# Shaping a nanobody against a bacterial response regulator

The target was a response regulator from Alphaproteobacteria, possibly a single domain of the full protein. The site lay mainly along its first helix, flanked by strand residues on one side and, on the other, by a loop leading into the last helix.

Target sequence: MARVLVVEDEFVIALNASMLLEDEGMLVDTAYDGAEALEMIVSNPPSLIVTDYMMPVMDGLELITALRRQGWRGPIILATAISEDRLPSNYKGGHDAYISKPYMAGDFVSLVKELLARAGQ

Starting nanobody: EVQLVESGGGLVQPGGSLRLSCAASGFTVSTATMAWFRQAPGKEREGVSGIILRKGSTYYADSVKGRFTISSDNAKNTVYLQMNSLRPEDTAVYYCARFLRSGDRESPDSPIFYWGKGTLVTVSS

Computed backbone of the complex, before any changes:
């Protein structure tokens, strides 16, 4: 059973994402910010991460950068209202997929399943 | 007809505890997603806690983590919010809500909530 970590500081968005993935038979953990997410990932690595960009304490790009620097290689989805071409120029990538907020439920679920399937190969 | 009736609000001193109840009718909570929201005077309604009862998964706003606990009694079709270590900034009208995902594939960013009438919690010395 795949475990997904949703890193999201907005309550309704986190609850909605969790409900969508749990309905598909996944286990879902949530973290409020990048710092909390890092602690959770170290203690219990997930199969996939979905992270927002704009979060308190540690934002999503800082989280992705830290994870890749530490050698974590699982799939990461960046989910944000900020278009991909407007991400800071000093960010060097590291996410495996991008989805714009607001997203369609079907698109979100399909993307998560696709990345999980690729990782299991 | 869906109805949500909150109770258990009142006046409590800082550091105190209250348990809110949300009695549901018109649907079975054990297969639902339920949430608590609150609205302080002059502020917008904000999410507090949620529970996906089919799986038992719980969610908390950062401001209440470690102090509040959401739970259910499926036999009574009731959801609870146990509030401990209450602070003056927790003063608000608390609303029980049934969360429905936004319509299937057509409107993903518009979750639908069925709301109760609310119960007032006042935290004051």
């Amino acid at each position: 059973m795949a475990r997904v970590l949703v890193v999201e500081d907005e309550f309704v968005i986190a609850l909605n994402a969790s409900m969508l993935l749990e309905d598909e038979g996944m286990l879902v953990d949530t973290a409020y910010d990048g710092a909390e997410a890092l602690e959770m990932i170290v203690s219990n690595p997930p199969s996939l991460i979905v992270t927002d960009y704009m979060m308190p304490v540690m934002d999503g790009l800082e989280l992705i950068t830290a994870l890749r620097r530490q050698g974590w290689r699982g799939p990461i989805i960046l989910a944000t209202a900020i278009s991909e071409d407007r991400l800071p120029s000093n960010y060097k990538g590291g996410h495996d997929a991008y989805i714009s907020k607001p997203y369609m439920a079907g698109d979100f679920v399909s993307l998560v399943k696709e990345l999980l399937a690729r990782a299991g190969q | 007809e869906v109805q949500l009736v909150e109770s258990g609000g009142g006046l409590v001193q800082p550091g105190g505890s209250l348990r809110l109840s949300c009695a549901a009718s018109g649907f079975t909570v054990s297969t639902a997603t339920m949430a608590w929201f609150r609205q302080a005077p002059g502020k917008e309604r904000e999410g507090v806690s949620g529970i996906i009862l089919r799986k038992g998964s719980t969610y908390y706003a950062d401001s209440v983590k470690g102090r509040f606990t959401i739970s259910s009694d499926n036999a009574k079709n009731t959801v609870y919010l146990q509030m401990n270590s209450l602070r003056p900034e927790d003063t608000a009208v608390y609303y029980c809500a049934r969360f429905l995902r936004s319509g299937d594939r057509e409107s993903p960013d518009s979750p639908i909530f069925y709301w109760g009438k609310g119960t007032l919690v006042t935290v004051s010395s």

Residues are numbered sequentially along each chain, without an antibody numbering scheme. Every structure was predicted, and every verdict on binding was computed from those models rather than measured.

In the starting model, the nanobody's CDR2 and CDR3 loops gathered around target Leu15 and Met19, with arginines reaching target Asp23 and framework residues covering target Phe11 and Val12. Each step mutated the nanobody that was the running best at the time.

## 1. Position 33

Serine was put in place of Thr33, a CDR1 residue that packed against target Leu15 and Met19. Predicted binding was sharply reduced, and the starting design was kept. The model could no longer dock the nanobody with confidence. Serine keeps threonine's hydroxyl but lacks its methyl, so that small hydrophobic group probably helped seat the helix.

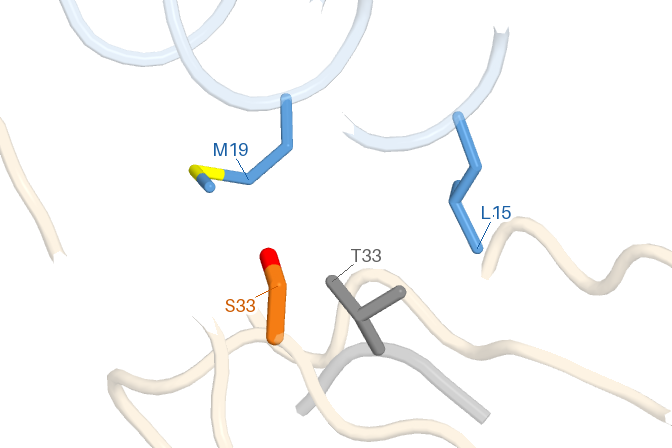
Serine in place of Thr33, with the old side chain gray, the new one orange and target Leu15 and Met19 blue. Here and below, any dashes link polar atoms that lie close in one sampled model; the text counts only contacts that most of the models share.

## 2. Positions 33 and 99

Phenylalanine went in place of Thr33, and asparagine in place of Phe99 in CDR3. Both old residues touched target Leu15 and Met19, and Phe99 also met Asn16. The variant scored far below the running best, with no reliable binding mode. A ring at 33 may have crowded the helix, or an amide at 99 may have suited the greasy surface poorly.

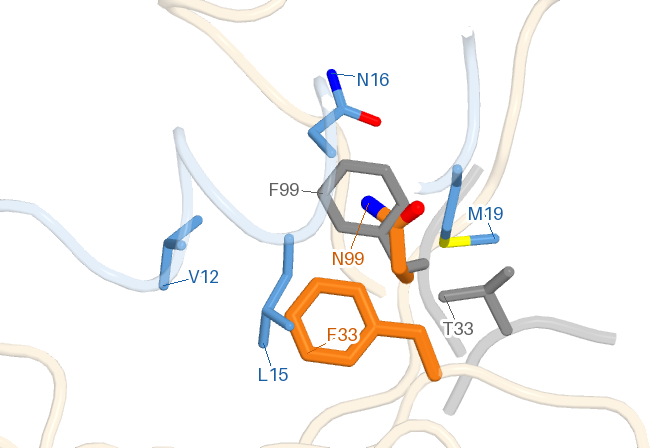
Phenylalanine in place of Thr33 and asparagine in place of Phe99, near target Leu15, Asn16 and Met19.

## 3. Positions 55 and 99

This step tried arginine in place of Lys55, which lay against target Glu22 from CDR2, and isoleucine in place of Phe99, on target Leu15, Asn16 and Met19. Predicted binding was essentially unchanged, and neither mutation was kept. Arg55 still met Glu22, while Ile99 held only Met19. An aromatic ring at 99 therefore seemed dispensable.

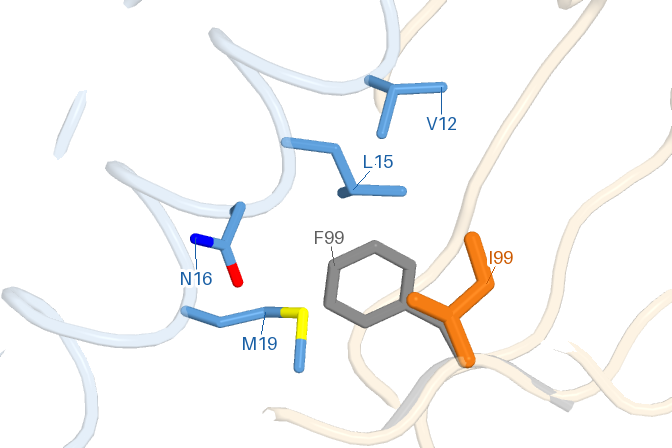
Isoleucine in place of Phe99, beside target Leu15, Asn16 and Met19.

## 4. Positions 99, 108 and 109

CDR3 received valine in place of Phe99, aspartate in place of Pro108 and glutamate in place of Asp109. Phe99 sat on the target's first helix, Pro108 on target Tyr103 and Met104, and Asp109 on target Pro102. Together they were predicted to strengthen binding, making this the running best.

Val99 covered target Leu15 and Met19. Asp108 made a backbone-to-backbone hydrogen bond with target Tyr103, while Glu109 packed against target Ile13 and Lys101 through Tyr103 and formed a backbone hydrogen bond to Asn16. Removing proline frees a backbone NH and loosens the chain, which may have let CDR3 settle along the target loop, though no mutation could be credited individually.

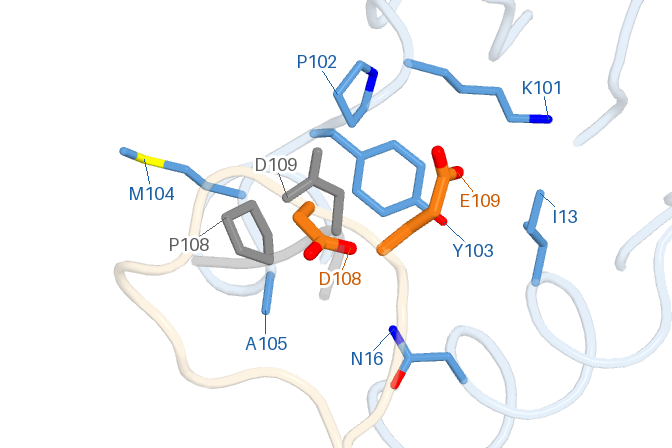
Aspartate in place of Pro108 and glutamate in place of Asp109, with target Ile13, Asn16 and Lys101 through Ala105.

## 5. Positions 52 and 107

Next came valine in place of Ile52, which packed on target Ser18 and Met19 from CDR2, and glycine in place of Ser107, which only grazed target Pro102 through Met104. By the model, this variant was less likely to bind, and it was dropped. Val52 scarcely reached the helix and Gly107 made no lasting contact. Shorter reach or a floppier CDR3 could each have been responsible.

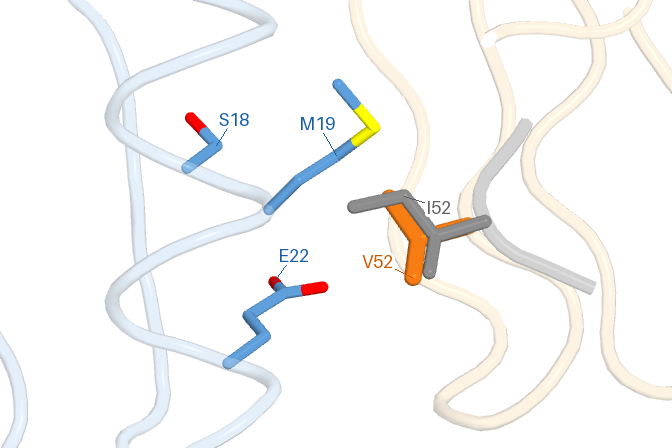
Valine in place of Ile52, facing target Ser18, Met19 and Glu22.

## 6. Positions 59 and 108

Alanine was put in place of Tyr59, and tyrosine in place of Asp108. Tyr59, in CDR2, covered target Leu15, Ser18 and Thr30 and hydrogen-bonded to Glu22; Asp108 paired with the backbone of target Tyr103. The variant scored far below the running best.

Ala59 merely brushed target Phe11, and Tyr108 lay on target Pro102 without the backbone bond. Nanobody Asp62 also came near target Asp33, a like charge. Stripping the ring from the helix was a plausible cost, but it was not tested alone.

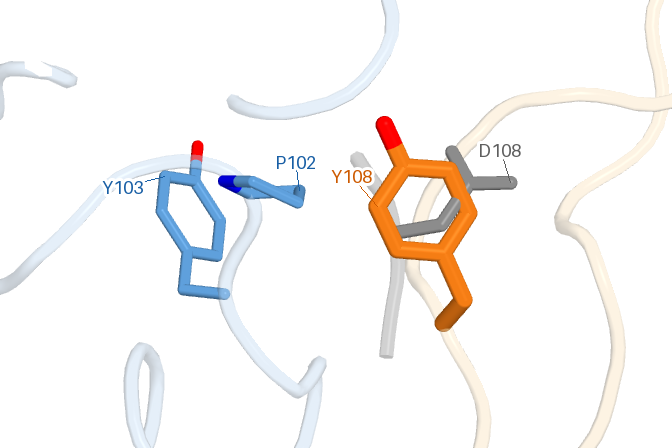
Tyrosine in place of Asp108, next to target Pro102 and Tyr103.

## 7. Positions 33, 108 and 113

The mutations were arginine in place of Thr33, glutamate in place of Asp108 and tyrosine in place of Phe113 in CDR3. The old residues touched target Met19, the Tyr103 backbone and Val12, respectively. Predicted binding fell steeply, and no convincing complex emerged. A long, charged arginine against methionine was one suspect, although the other mutations may have contributed.

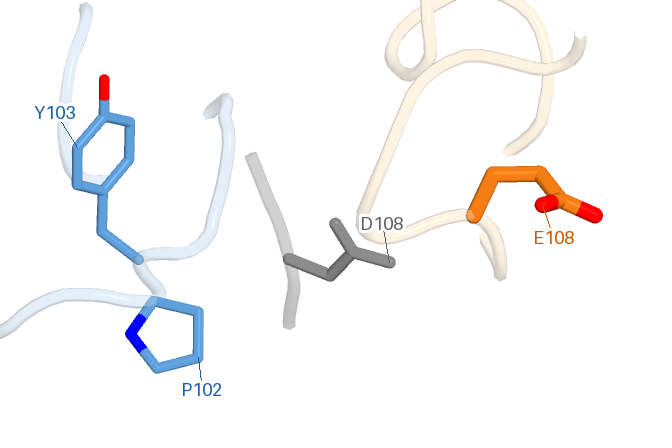
Glutamate in place of Asp108, with the variant laid onto the earlier design's pose beside target Pro102 and Tyr103.

## 8. Position 111

Tryptophan was tried in place of Pro111, a CDR3 residue resting on target Val12 and Asn16. It was predicted to weaken binding greatly and was discarded.

The indole kept those contacts and added target Leu15, and nanobody residues 104 and 106 found new partners. However, Val99 lost target Leu15 and Met19, and Arg101 lost its salt bridge to target Asp23. The bulky ring apparently won its own contacts by displacing more useful ones.

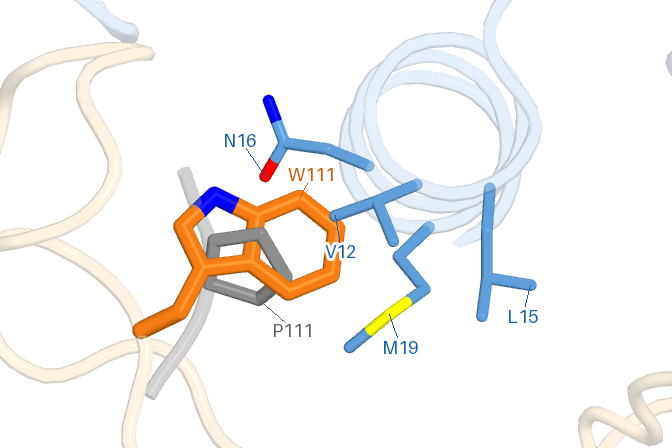
Tryptophan in place of Pro111, against target Val12, Leu15, Asn16 and Met19.

## 9. Positions 33 and 109

Isoleucine went in place of Thr33, on target Met19, and tryptophan in place of Glu109, which lay among target Ile13, Asn16 and Lys101 through Tyr103. The model judged this variant far less likely to bind and could not place it reliably. Either larger side chain might have clashed. Every replacement of Thr33 had now coincided with an uncertain pose, though only serine was tested alone.

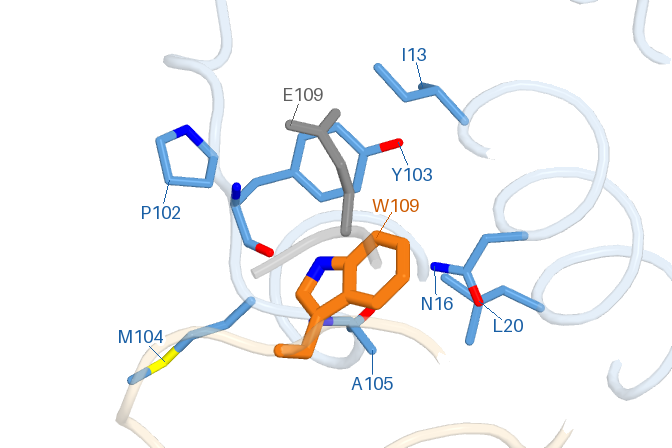
Tryptophan in place of Glu109, with the variant laid onto the earlier design's pose near target Ile13, Asn16, Pro102 and Tyr103.

## 10. Position 59

Lysine was put in place of Tyr59, whose ring covered target Leu15, Ser18 and Thr30 and whose hydroxyl could reach Glu22. Predicted binding was reduced, so tyrosine stayed. The nanobody docked differently, with Lys59 against target Phe11. A flexible, charged chain probably could not supply the flat packing surface that the ring had provided.

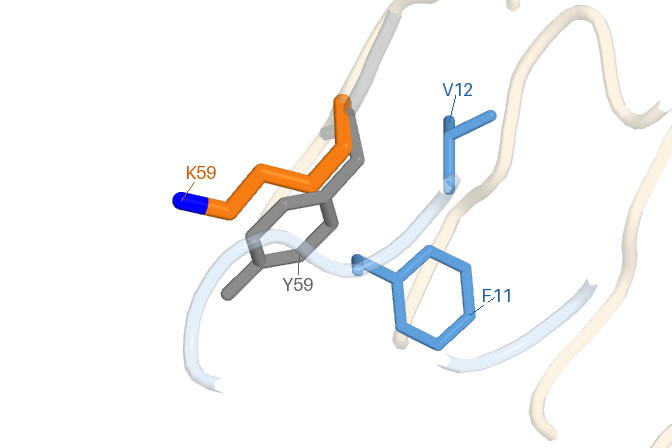
Lysine in place of Tyr59, with the old binder laid onto the new pose by target Phe11 and Val12.

## 11. Positions 50 and 102

This step introduced tryptophan in place of Gly50, which hardly touched target Phe11 from CDR2, and lysine in place of Ser102, which hydrogen-bonded to target Asn16 from CDR3. The pair scored above the running best and was carried forward.

Trp50 spread across target Phe11, Ala14, Leu15, Ser18 and Thr30. Tyr59 gave up Leu15, Ser18 and Glu22 and moved onto Phe11, while Lys102 had no stable partner. The indole filling the space above the glycine was the likelier source of the gain, although it was never isolated.

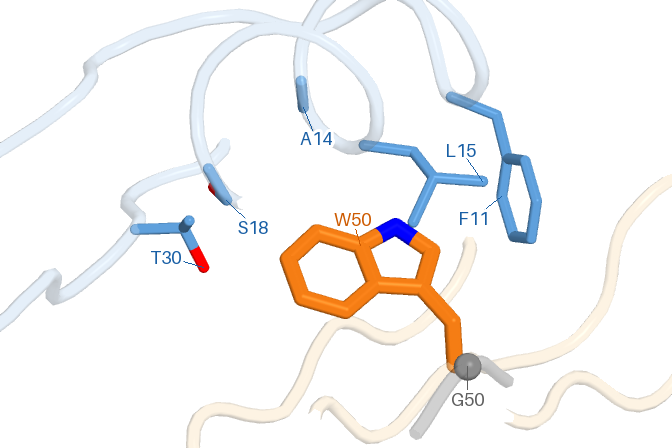
Tryptophan in place of Gly50, with target Phe11, Ala14, Leu15, Ser18 and Thr30.

## 12. Positions 101 and 111

Tyrosine went in place of Arg101, and alanine in place of Pro111. Arg101 lay across target Met19 and Leu20 and formed a salt bridge with Asp23; Pro111 by now only skimmed the helix. Predicted binding was greatly reduced.

Tyr101 packed on target Leu20 and Ala105 but could not replace the charge pair, and Ala111 just brushed target Asn16. As in step 8, a large drop accompanied loss of that salt bridge, though both variants also lacked Pro111.

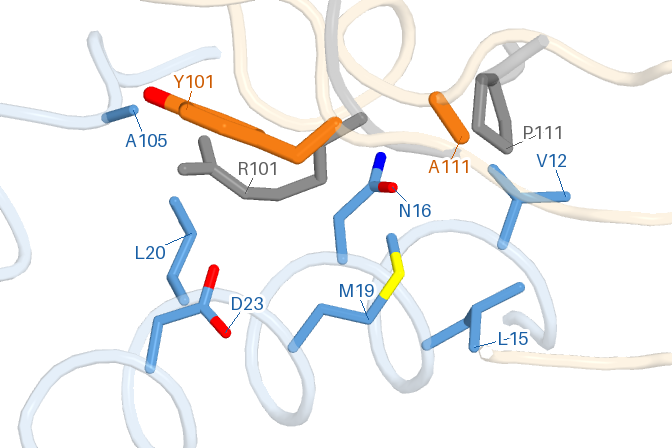
Tyrosine in place of Arg101 and alanine in place of Pro111, near target Asn16, Met19, Leu20, Asp23 and Ala105.

## 13. Position 105

Glutamine was tried in place of Arg105, a CDR3 residue whose backbone hydrogen-bonded to that of target Ala105. The mutation was predicted to strengthen binding and joined the running best. Gln105 made the same backbone bond, so the contacts did not explain the gain.

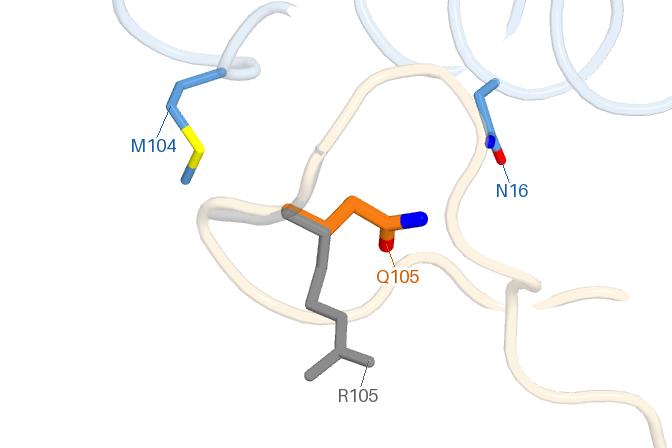
Glutamine in place of Arg105, near target Asn16 and Met104.

## 14. Positions 109 and 111

Glycine was put in place of Glu109, now held by a backbone bond to target Asn16, and isoleucine in place of Pro111, lightly touching the helix. This variant scored below the running best.

Gly109 kept the bond, and Ile111 packed on target Leu15 and Asn16. In CDR2, however, Trp50 lost target Ser18, and Ser57 and Thr58 lost hydrogen bonds to target Val28 and Thr30. A looser or bulkier CDR3 may have shifted the whole nanobody.

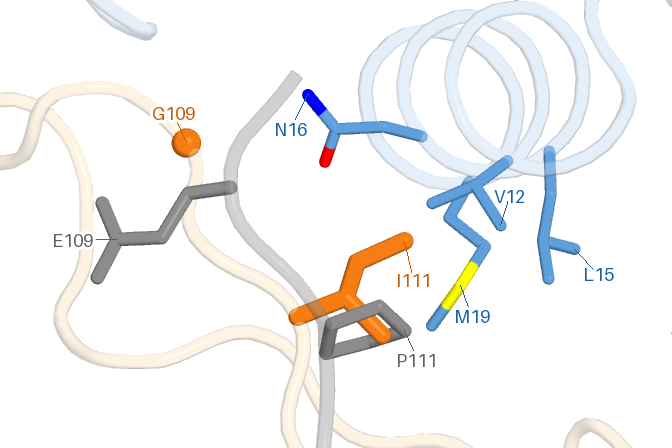
Isoleucine in place of Pro111 and glycine in place of Glu109, with target Val12, Leu15, Asn16 and Met19.

## 15. Positions 55 and 59

CDR2 received serine in place of Lys55, which lay on target Glu22 and Leu27, and histidine in place of Tyr59, which packed on target Phe11, Ala14 and Thr30 and hydrogen-bonded to the Glu8 backbone. Predicted binding improved, and both were kept.

Ser55 hydrogen-bonded to target Glu22, and His59 to target Thr30 while staying on Phe11. The gain came despite some losses, including the salt bridge from nanobody Arg54 to target Asp23. With Trp50 covering the helix, a smaller polar ring may have sufficed at 59, though Ser55 could equally have mattered.

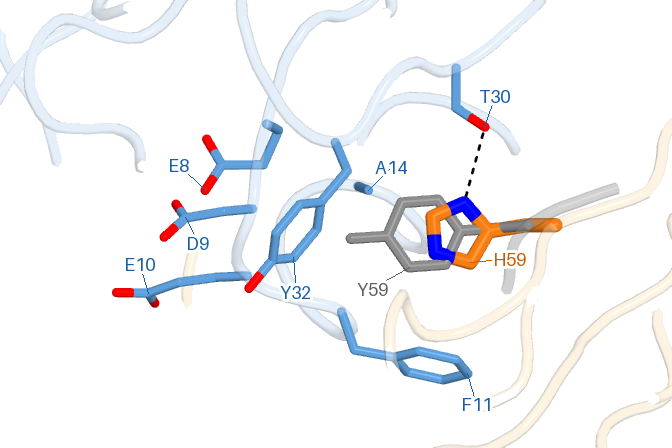
Histidine in place of Tyr59, among target Glu8, Phe11, Ala14 and Thr30.

## 16. Position 104

Phenylalanine went in place of Asp104, a CDR3 residue that touched target Met104 and hydrogen-bonded to the backbone of target Ala105 and Gly106. By the model, the variant was less likely to bind, and aspartate remained.

Phe104 packed on Ala105 and Gly106 and made a backbone bond with the latter, but neighboring contacts rearranged. A carboxylate is well suited to the exposed NH groups at the start of a helix, and the ring presumably could not replace that cap.

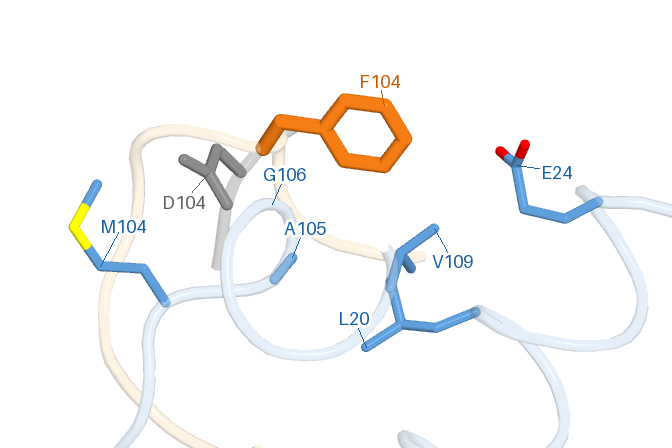
Phenylalanine in place of Asp104, beside target Met104, Ala105 and Gly106.

## 17. Position 107

Aspartate was put in place of Ser107, which now packed on target Tyr103, bonded to its backbone through both main chain and hydroxyl, and made a backbone bond to target Asn16. This was predicted to weaken binding and was not kept.

Asp107 only packed against target Met104, and nanobody Asp104 lost its bond to target Ala105. Unlike serine, a charged aspartate side chain cannot donate a hydrogen bond, which probably unsettled this network.

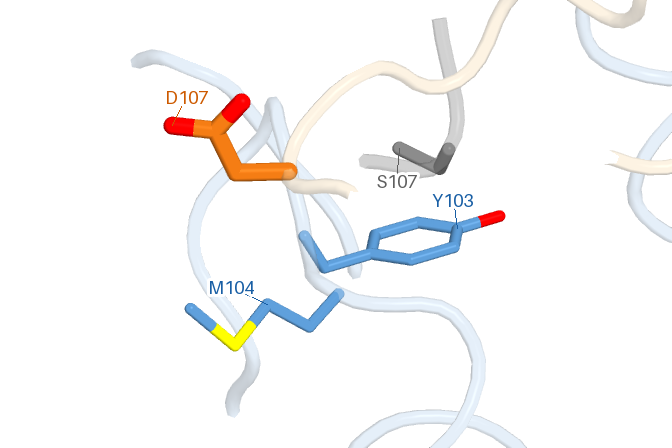
Aspartate in place of Ser107, with the old binder laid onto the new pose by target Tyr103 and Met104.

## The final design and what the target wants

The best design came from step 15. It carried Trp50, Ser55, His59, Val99, Lys102, Gln105, Asp108 and Glu109, and it scored far above the start, with a confidently predicted interface.

Final nanobody: EVQLVESGGGLVQPGGSLRLSCAASGFTVSTATMAWFRQAPGKEREGVSWIILRSGSTHYADSVKGRFTISSDNAKNTVYLQMNSLRPEDTAVYYCARVLRKGDQESDESPIFYWGKGTLVTVSS

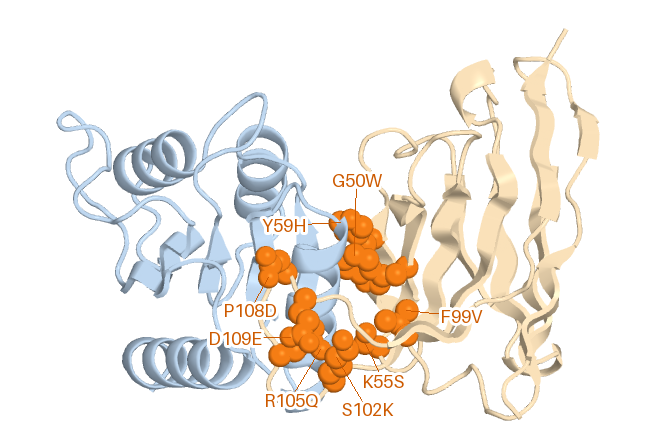
The final complex, with the target pale blue, the nanobody pale orange and side chains that differ from the start as orange spheres.

The predictions favored close hydrophobic cover of the target's first helix: a large aromatic at nanobody position 50 over target Phe11, Ala14 and Leu15, with Thr33, Ile52, Val99 and Pro111 around target Met19. At the edges they favored matched polar groups, with Arg101 on target Asp23, Ser55 and Ser57 on target Glu22, His59 on target Thr30 and framework Lys65 on target Glu36. Along target Tyr103 through Gly106, they favored backbone pairing supported by short side chains, an acceptor at nanobody position 104 and a hydroxyl at 107.

The models argued against replacing Thr33 or Pro111, losing the Arg101 salt bridge, putting lysine or alanine at 59, or introducing a ring at 104 or a carboxylate at 107, although some of these changes were tested only in combination. Added bulk was favored where a glycine had left room, and disfavored where it disturbed existing contacts.